Biochemist: A tyrosine on one of the target's helices sits amid the nanobody's contacts, offering both an aromatic ring and a hydroxyl. The target is a GNAT family N-acetyltransferase from Bacillota, possibly just one domain of it.

The target sequence is: MIQYKRCSEVSIDLVYKAFKDGFSDYIIKMEVSKEDFIKRFFGPEGNMLEHSFLALDGDKSVGVILGGIKDYESIKTMRCGTLAVHPNYRGIGVSQKLFELHKEEALQHGCKQLFLEV

The starting nanobody is: QVQLVESGGGLVQAGGSLRLSCGASGTIFTPFIMGWYRQASGKQRELVASIFRNGLPAYADSVKGRFTISRDNAKNTVYLQMNSLKPEDTAVYYCKAGLWESFEQVDYWGQGTQVTVSS

Computed backbone of the complex, before any changes:
Amino acid sequence: MIQYKRCSEVSIDLVYKAFKDGFSDYIIKMEVSKEDFIKRFFGPEGNMLEHSFLALDGDKSVGVILGGIKDYESIKTMRCGTLAVHPNYRGIGVSQKLFELHKEEALQHGCKQLFLEV
Amino acid sequence: QVQLVESGGGLVQAGGSLRLSCGASGTIFTPFIMGWYRQASGKQRELVASIFRNGLPAYADSVKGRFTISRDNAKNTVYLQMNSLKPEDTAVYYCKAGLWESFEQVDYWGQGTQVTVSS
Repeated sequence: MIQYKRCSEVSIDLVYKAFKDGFSDYIIKMEVSKEDFIKRFFGPEGNMLEHSFLALDGDKSVGVILGGIKDYESIKTMRCGTLAVHPNYRGIGVSQKLFELHKEEALQHGCKQLFLEV
Repeated sequence: QVQLVESGGGLVQAGGSLRLSCGASGTIFTPFIMGWYRQASGKQRELVASIFRNGLPAYADSVKGRFTISRDNAKNTVYLQMNSLKPEDTAVYYCKAGLWESFEQVDYWGQGTQVTVSS
């Protein structure tokens, strides 16, 4: 049973693990450190743990969507910073559920538009 | 639809340099990740380098310090600067781009460009 949690309610280690595993076919292990991930994705890009969601299979983090809320031309906007799903968990609806949570979060916070980087 | 076209391959002597380019066309979206893979004759295709849209790169140990990956998001183009080339770098180099389509990760591959490093 896959559970979905807000990233602010879990260890950053689980968020990082979902990121690394979801891009494992692009990222050579040990080349993207947790420090680099945090600095690059939660710094200038403006992703926020409280607006991001993690998919868990037991204690295994298997997917993540990063979101941030910012004004673009005075329009309150939810921006998707990344979406990553563990290769063994693709095609079973994890990415779709994460995106549904992302859209619901945008609506709950009054965002008028949603930027998708896909 | 989405097409990746590599260029810049060729024959070079050991110690030389080449610069590979790969442009993505047929989409208005910037790929969230682009990368270079290579396949030597009789070997499995291996990841060489990758780069996120935000510029964060990753490299295979065998090329670290010699190769530099970069991208131009305005042109949907990724580059691989290959310096201090060795005969073992000889391979077909493939471009790969990752996009989200209908909430799924979709990967596109180029046709490949041959790099041959003579001793």

How do they meet?

Structural biologist: That tyrosine is target Y26, numbering each chain sequentially rather than by an antibody scheme. Binder I33, L47, S50, K96 and D107 surround it, while CDR2 reaches toward target F41 and CDR3 toward target S95. All structures and binding effects here are predictions, plausible perhaps, but unmeasured.

Biochemist: What does the binder change I33Y do in CDR1?

Structural biologist: This mutant is expected to be a much weaker binder than the start. I33 rests against target Y26, and with tyrosine there the nanobody has no reliable placement. The larger ring may crowd Y26, though there are no new contacts to confirm that.

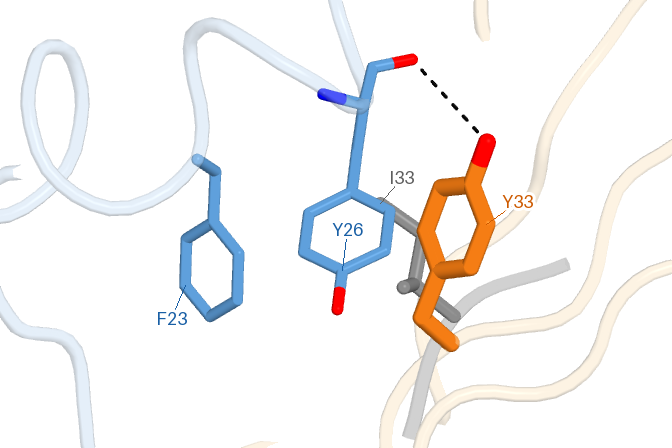
Binder change I33Y near target F23 and Y26, with the old side chain gray, the new one orange and target residues blue. Throughout, dashed lines are the polar contacts of just the one model drawn; the text goes by what most predictions agree on, which may be fewer bonds.

Biochemist: What about L56F with A58E, in CDR2?

Structural biologist: The pair is far inferior by the score. Binder L56 lies against target V32 and R40, while A58 only grazes target I27, E31 and V32. The mutant's position is uncertain. Extra bulk at 56 or an acid near E31 could be responsible, but their effects can't be separated.

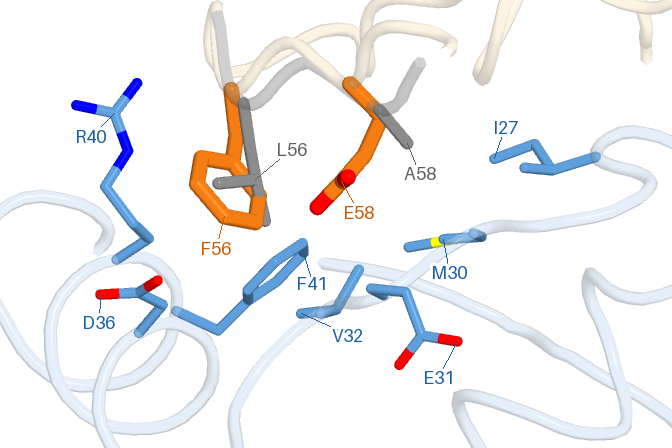
Binder changes L56F and A58E near target I27, E31, V32 and R40.

Biochemist: And I28T in the binder's CDR1?

Structural biologist: It is about level by the score, so the start remains the running best. Neither side chain makes a consistent target contact, which probably explains the tolerance. Binder W100 loses its contact with target V118 at no apparent cost.

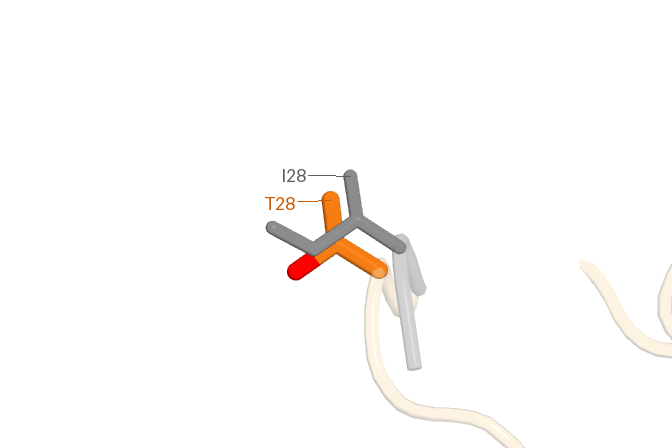
Binder change I28T, with no target residue near enough to draw.

Biochemist: How does G55E fare in CDR2?

Structural biologist: A much weaker binder is expected. G55 just brushes target R40, so glutamate might seem to offer a salt bridge, yet no dependable complex emerges. The loop may need a backbone shape that glycine adopts more easily.

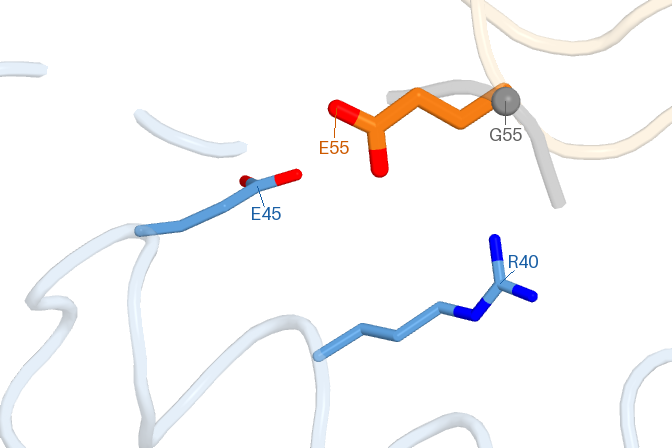
Binder change G55E near target R40 and E45.

Biochemist: Suppose F52Y in CDR2 comes with F103S in CDR3?

Structural biologist: That mutant is inferior by the score, and we keep the start. Binder F52 nestles among target F19, F23, I27 and F41. Tyrosine loses I27 but hydrogen bonds to target T82 and the G81 backbone. Serine at 103 retains the backbone hydrogen bond to target S95 but touches Q96 instead of F99. The polar gains may not repay the lost hydrophobic packing, although neither change is tested alone.

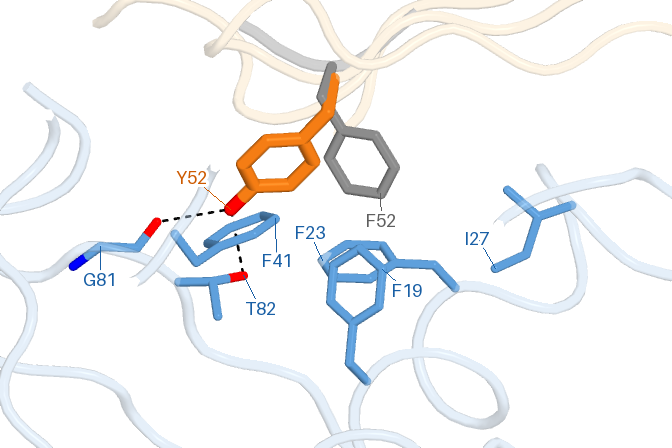
Binder change F52Y among target F19, F23, I27, F41, G81 and T82.

Biochemist: What happens with F32Y in CDR1 and D107N in CDR3?

Structural biologist: This is expected to be a stronger binder, and it becomes the running best. Binder Y32 keeps the contact with target F23 and adds V118. Binder D107 sits near another acid, target D25, whereas asparagine hydrogen bonds to D25 and preserves the hydrogen bond and packing with Y26. Binder L47 and A58 also pick up target M30. Relief of charge repulsion is a plausible reason, but the credit belongs to the pair.

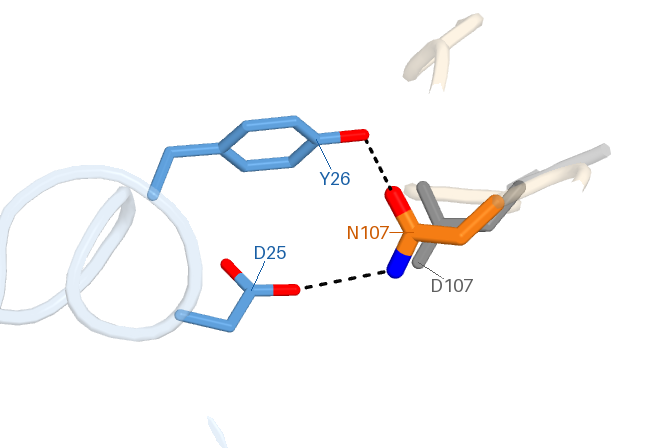
Binder change D107N beside target D25 and Y26.

Biochemist: From there, what do F52K and F103Y do?

Structural biologist: By the score, they are far inferior to the running best. F52's hydrophobic contacts and F103's contacts with target S95 and F99 give way to an uncertain arrangement. Burying lysine among the target's phenylalanines would probably be costly, but the tyrosine may contribute too.

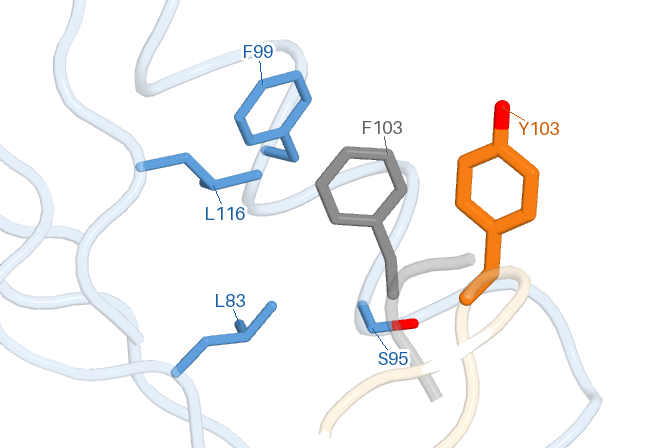
Binder change F103Y, overlaid on the earlier design's pose, near target L83, S95, F99 and L116.

Biochemist: How about Q105W in CDR3?

Structural biologist: It is superior by the score and joins the running best. Glutamine hydrogen bonds to target R90 and the backbones of G22 and V85. Tryptophan gives those up and lies against F23 and R90, and its broad ring plausibly suits both an aromatic neighbor and arginine's flat end. Meanwhile binder Y32 gains hydrogen bonds to target G81 and T82, and binder F52 loses target F41.

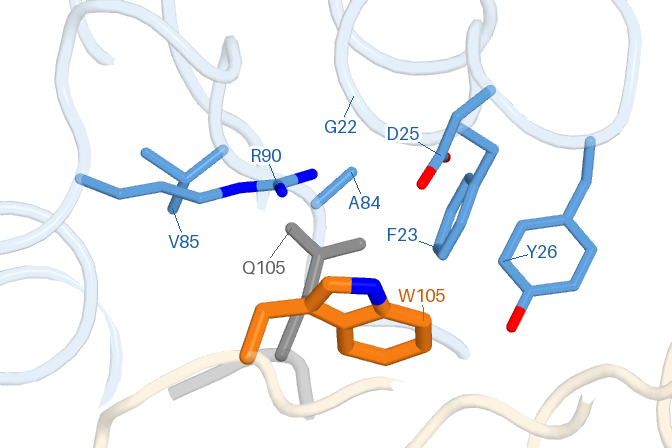
Binder change Q105W near target G22, F23, V85 and R90.

Biochemist: And W100F, in the same loop?

Structural biologist: That is expected to be a much weaker binder. W100 touches target L83, A84, V85, S95 and V118, and hydrogen bonds to the L83 backbone. Phenylalanine keeps only the packing with L83 and S95. It is smaller and lacks the ring NH, so both reach and hydrogen bonding probably matter here.

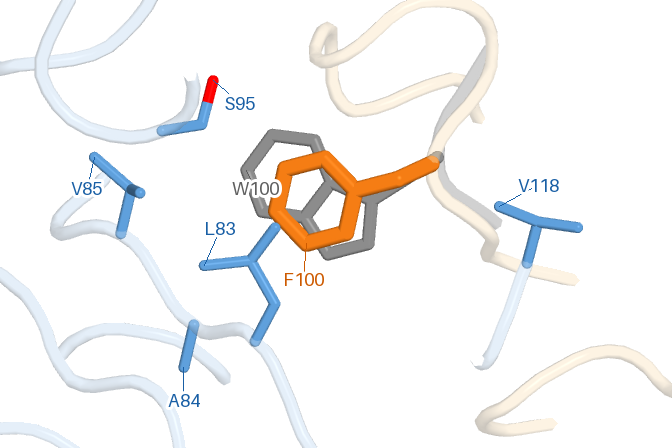
Binder change W100F among target L83, A84, V85, S95 and V118.

Biochemist: What does G98A do, also in CDR3?

Structural biologist: The mutant is far inferior by the score. The glycine backbone hydrogen bonds to target Y26, while alanine merely touches that residue. Binder A97 also loses its bond to Y26, K96 its salt bridge to target D25, and W100 its bond to target L83. The methyl group seems to disturb the loop more than new W105 contacts can offset.

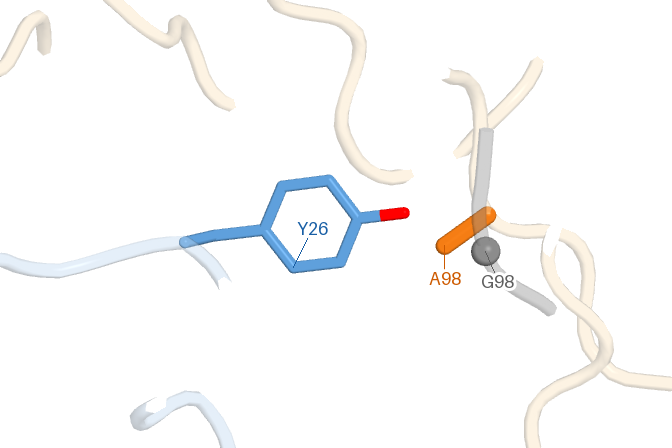
Binder change G98A beside target Y26.

Biochemist: What if the binder takes N107Y?

Structural biologist: We would expect a much weaker binder. Asparagine hydrogen bonds to target Y26, but tyrosine only skims target D25 and R90. Binder L47 loses its packing with Y26, and S50 its bond to that residue's backbone, suggesting that the large ring unsettles the surrounding fit.

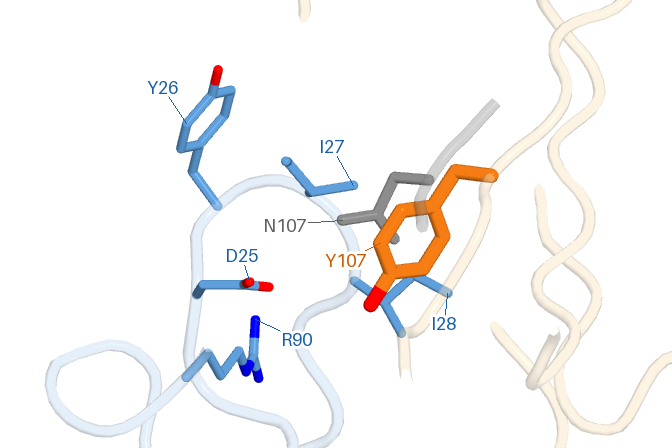
Binder change N107Y near target D25, Y26 and R90.

Biochemist: How does G98K compare with the running best?

Structural biologist: It is inferior by the score, so glycine stays. Lysine keeps the backbone hydrogen bond to target Y26, lies against F23 and Y26, and forms a salt bridge with D25. However, binder W100 loses its bond to target L83 and its contact with A84. The local gains may come at the expense of how W100 sits.

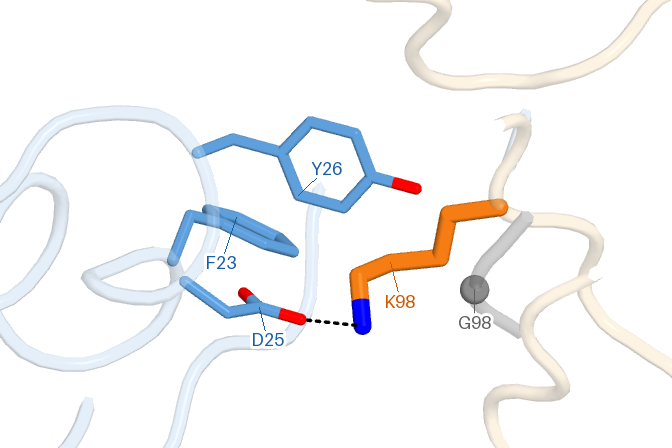
Binder change G98K near target F23, D25 and Y26.

Biochemist: What about F52W together with L56K?

Structural biologist: This mutant is expected to be a far weaker binder. In the running best, F52 contacts target F19, F23 and I27, and L56 leans on target R40. The mutant can't be placed with confidence. Tryptophan might overfill the hydrophobic patch, or lysine might be repelled by R40, or both.

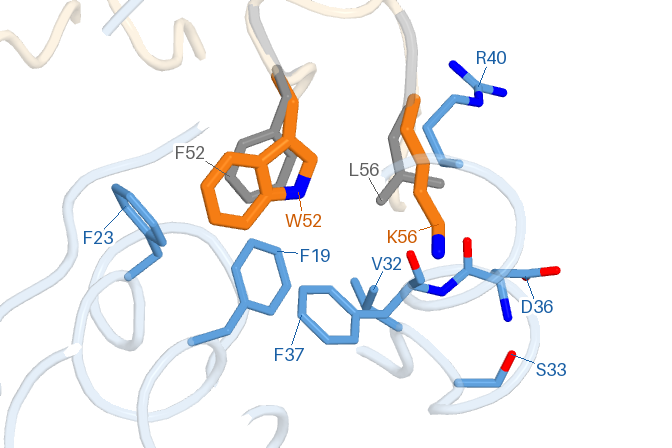
Binder changes F52W and L56K, overlaid on the earlier design's pose, near target F19, F23, D36 and R40.

Biochemist: Back in CDR1, what does Y32L do?

Structural biologist: It is superior by the score and is carried forward. Tyrosine contacts target F23, T82, E117 and V118, with hydrogen bonds to T82 and the G81 backbone. Leucine hardly reaches F23, T82 and L83, so its own contacts don't explain the gain. It may let neighbors settle, since binder I33 gains target F23, F52 regains target F41, and R53 bonds to the target's C80 backbone.

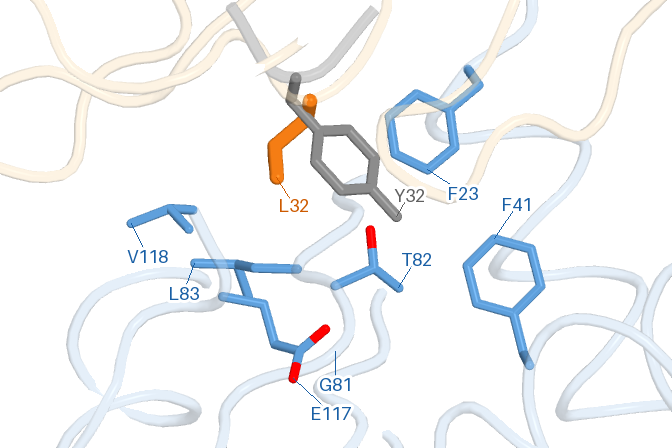
Binder change Y32L near target F23, G81, T82, L83, E117 and V118.

Biochemist: And G98S?

Structural biologist: A weaker binder is expected, leaving the running best as it is. Serine keeps the backbone bond to target Y26 and adds a side-chain bond and packing there, but binder A97 and N107 lose their own bonds to Y26. Alanine, lysine and serine each seem to disrupt neighboring contacts. Size alone doesn't explain it, since alanine fares worst, perhaps because it also loses the backbone bond at 98.

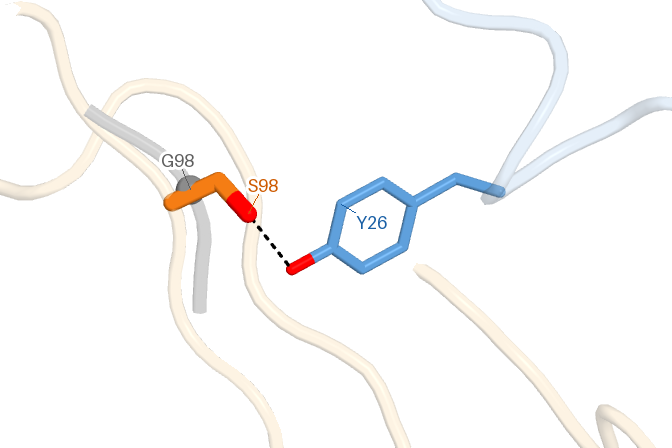
Binder change G98S beside target Y26.

Biochemist: What comes of G35I in CDR1?

Structural biologist: It is far inferior by the score. G35 scarcely meets target Y26, whereas isoleucine presses against it. Binder Y37 and S50 lose their hydrogen bonds to the target backbone at D25 and Y26, and binder L47 loses Y26 too. Glycine probably leaves room that the target's tyrosine needs.

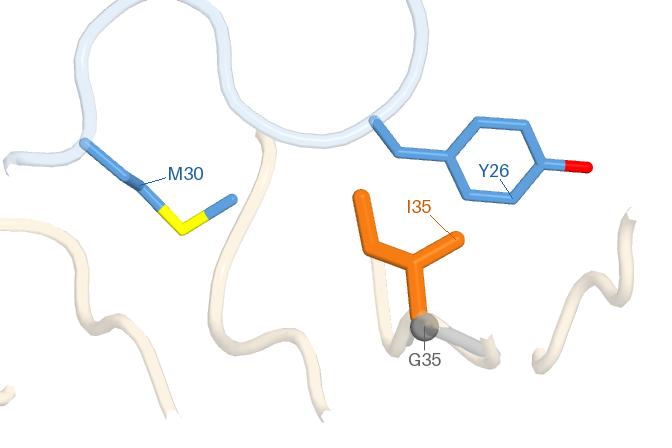
Binder change G35I near target Y26 and M30.

Biochemist: Which design is best overall?

Structural biologist: The one carrying F32L, reached through tyrosine, along with Q105W and D107N. It is expected to be a much stronger binder than the start, and its interface is predicted with confidence.

Its sequence is: QVQLVESGGGLVQAGGSLRLSCGASGTIFTPLIMGWYRQASGKQRELVASIFRNGLPAYADSVKGRFTISRDNAKNTVYLQMNSLKPEDTAVYYCKAGLWESFEWVNYWGQGTQVTVSS

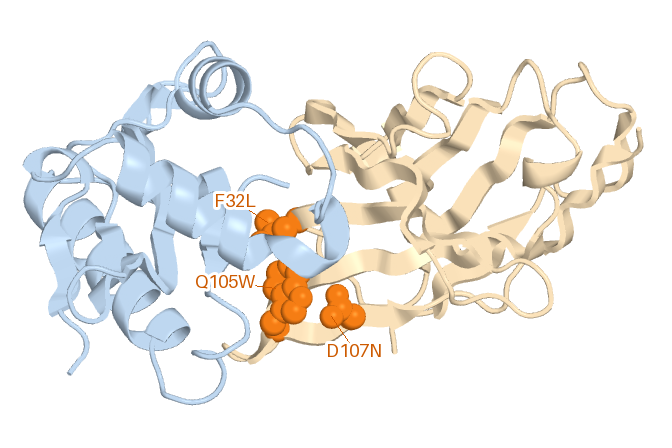
The whole final complex, with the target pale blue, the binder pale orange and side chains that differ from the start as orange spheres.

Biochemist: So what does this target want from a binder?

Structural biologist: The predictions favor a close cradle for target Y26. Binder I33, L47 and K96 supply packing, while S50, N107 and the backbones of A97 and G98 supply hydrogen bonds, and Y37 holds the adjacent target D25 backbone. Glycine is preferred at binder positions 35 and 98. A compact, neutral amide appears to suit 107, though that change arrives with a partner.

Beyond the cradle, they favor tryptophan at 100 for packing and a bond to target L83, tryptophan at 105 against target F23 and R90, and leucine over tyrosine at 32. Binder F52 and F103 cover hydrophobic patches, though their replacements appear only in pairs.

They disfavor large rings at 33 and 107, glutamate at 55 and, less certainly, charge or extra bulk at 52 and 56. An added contact tends to be a poor trade when it costs the existing hydrogen bonds around target Y26 or binder W100.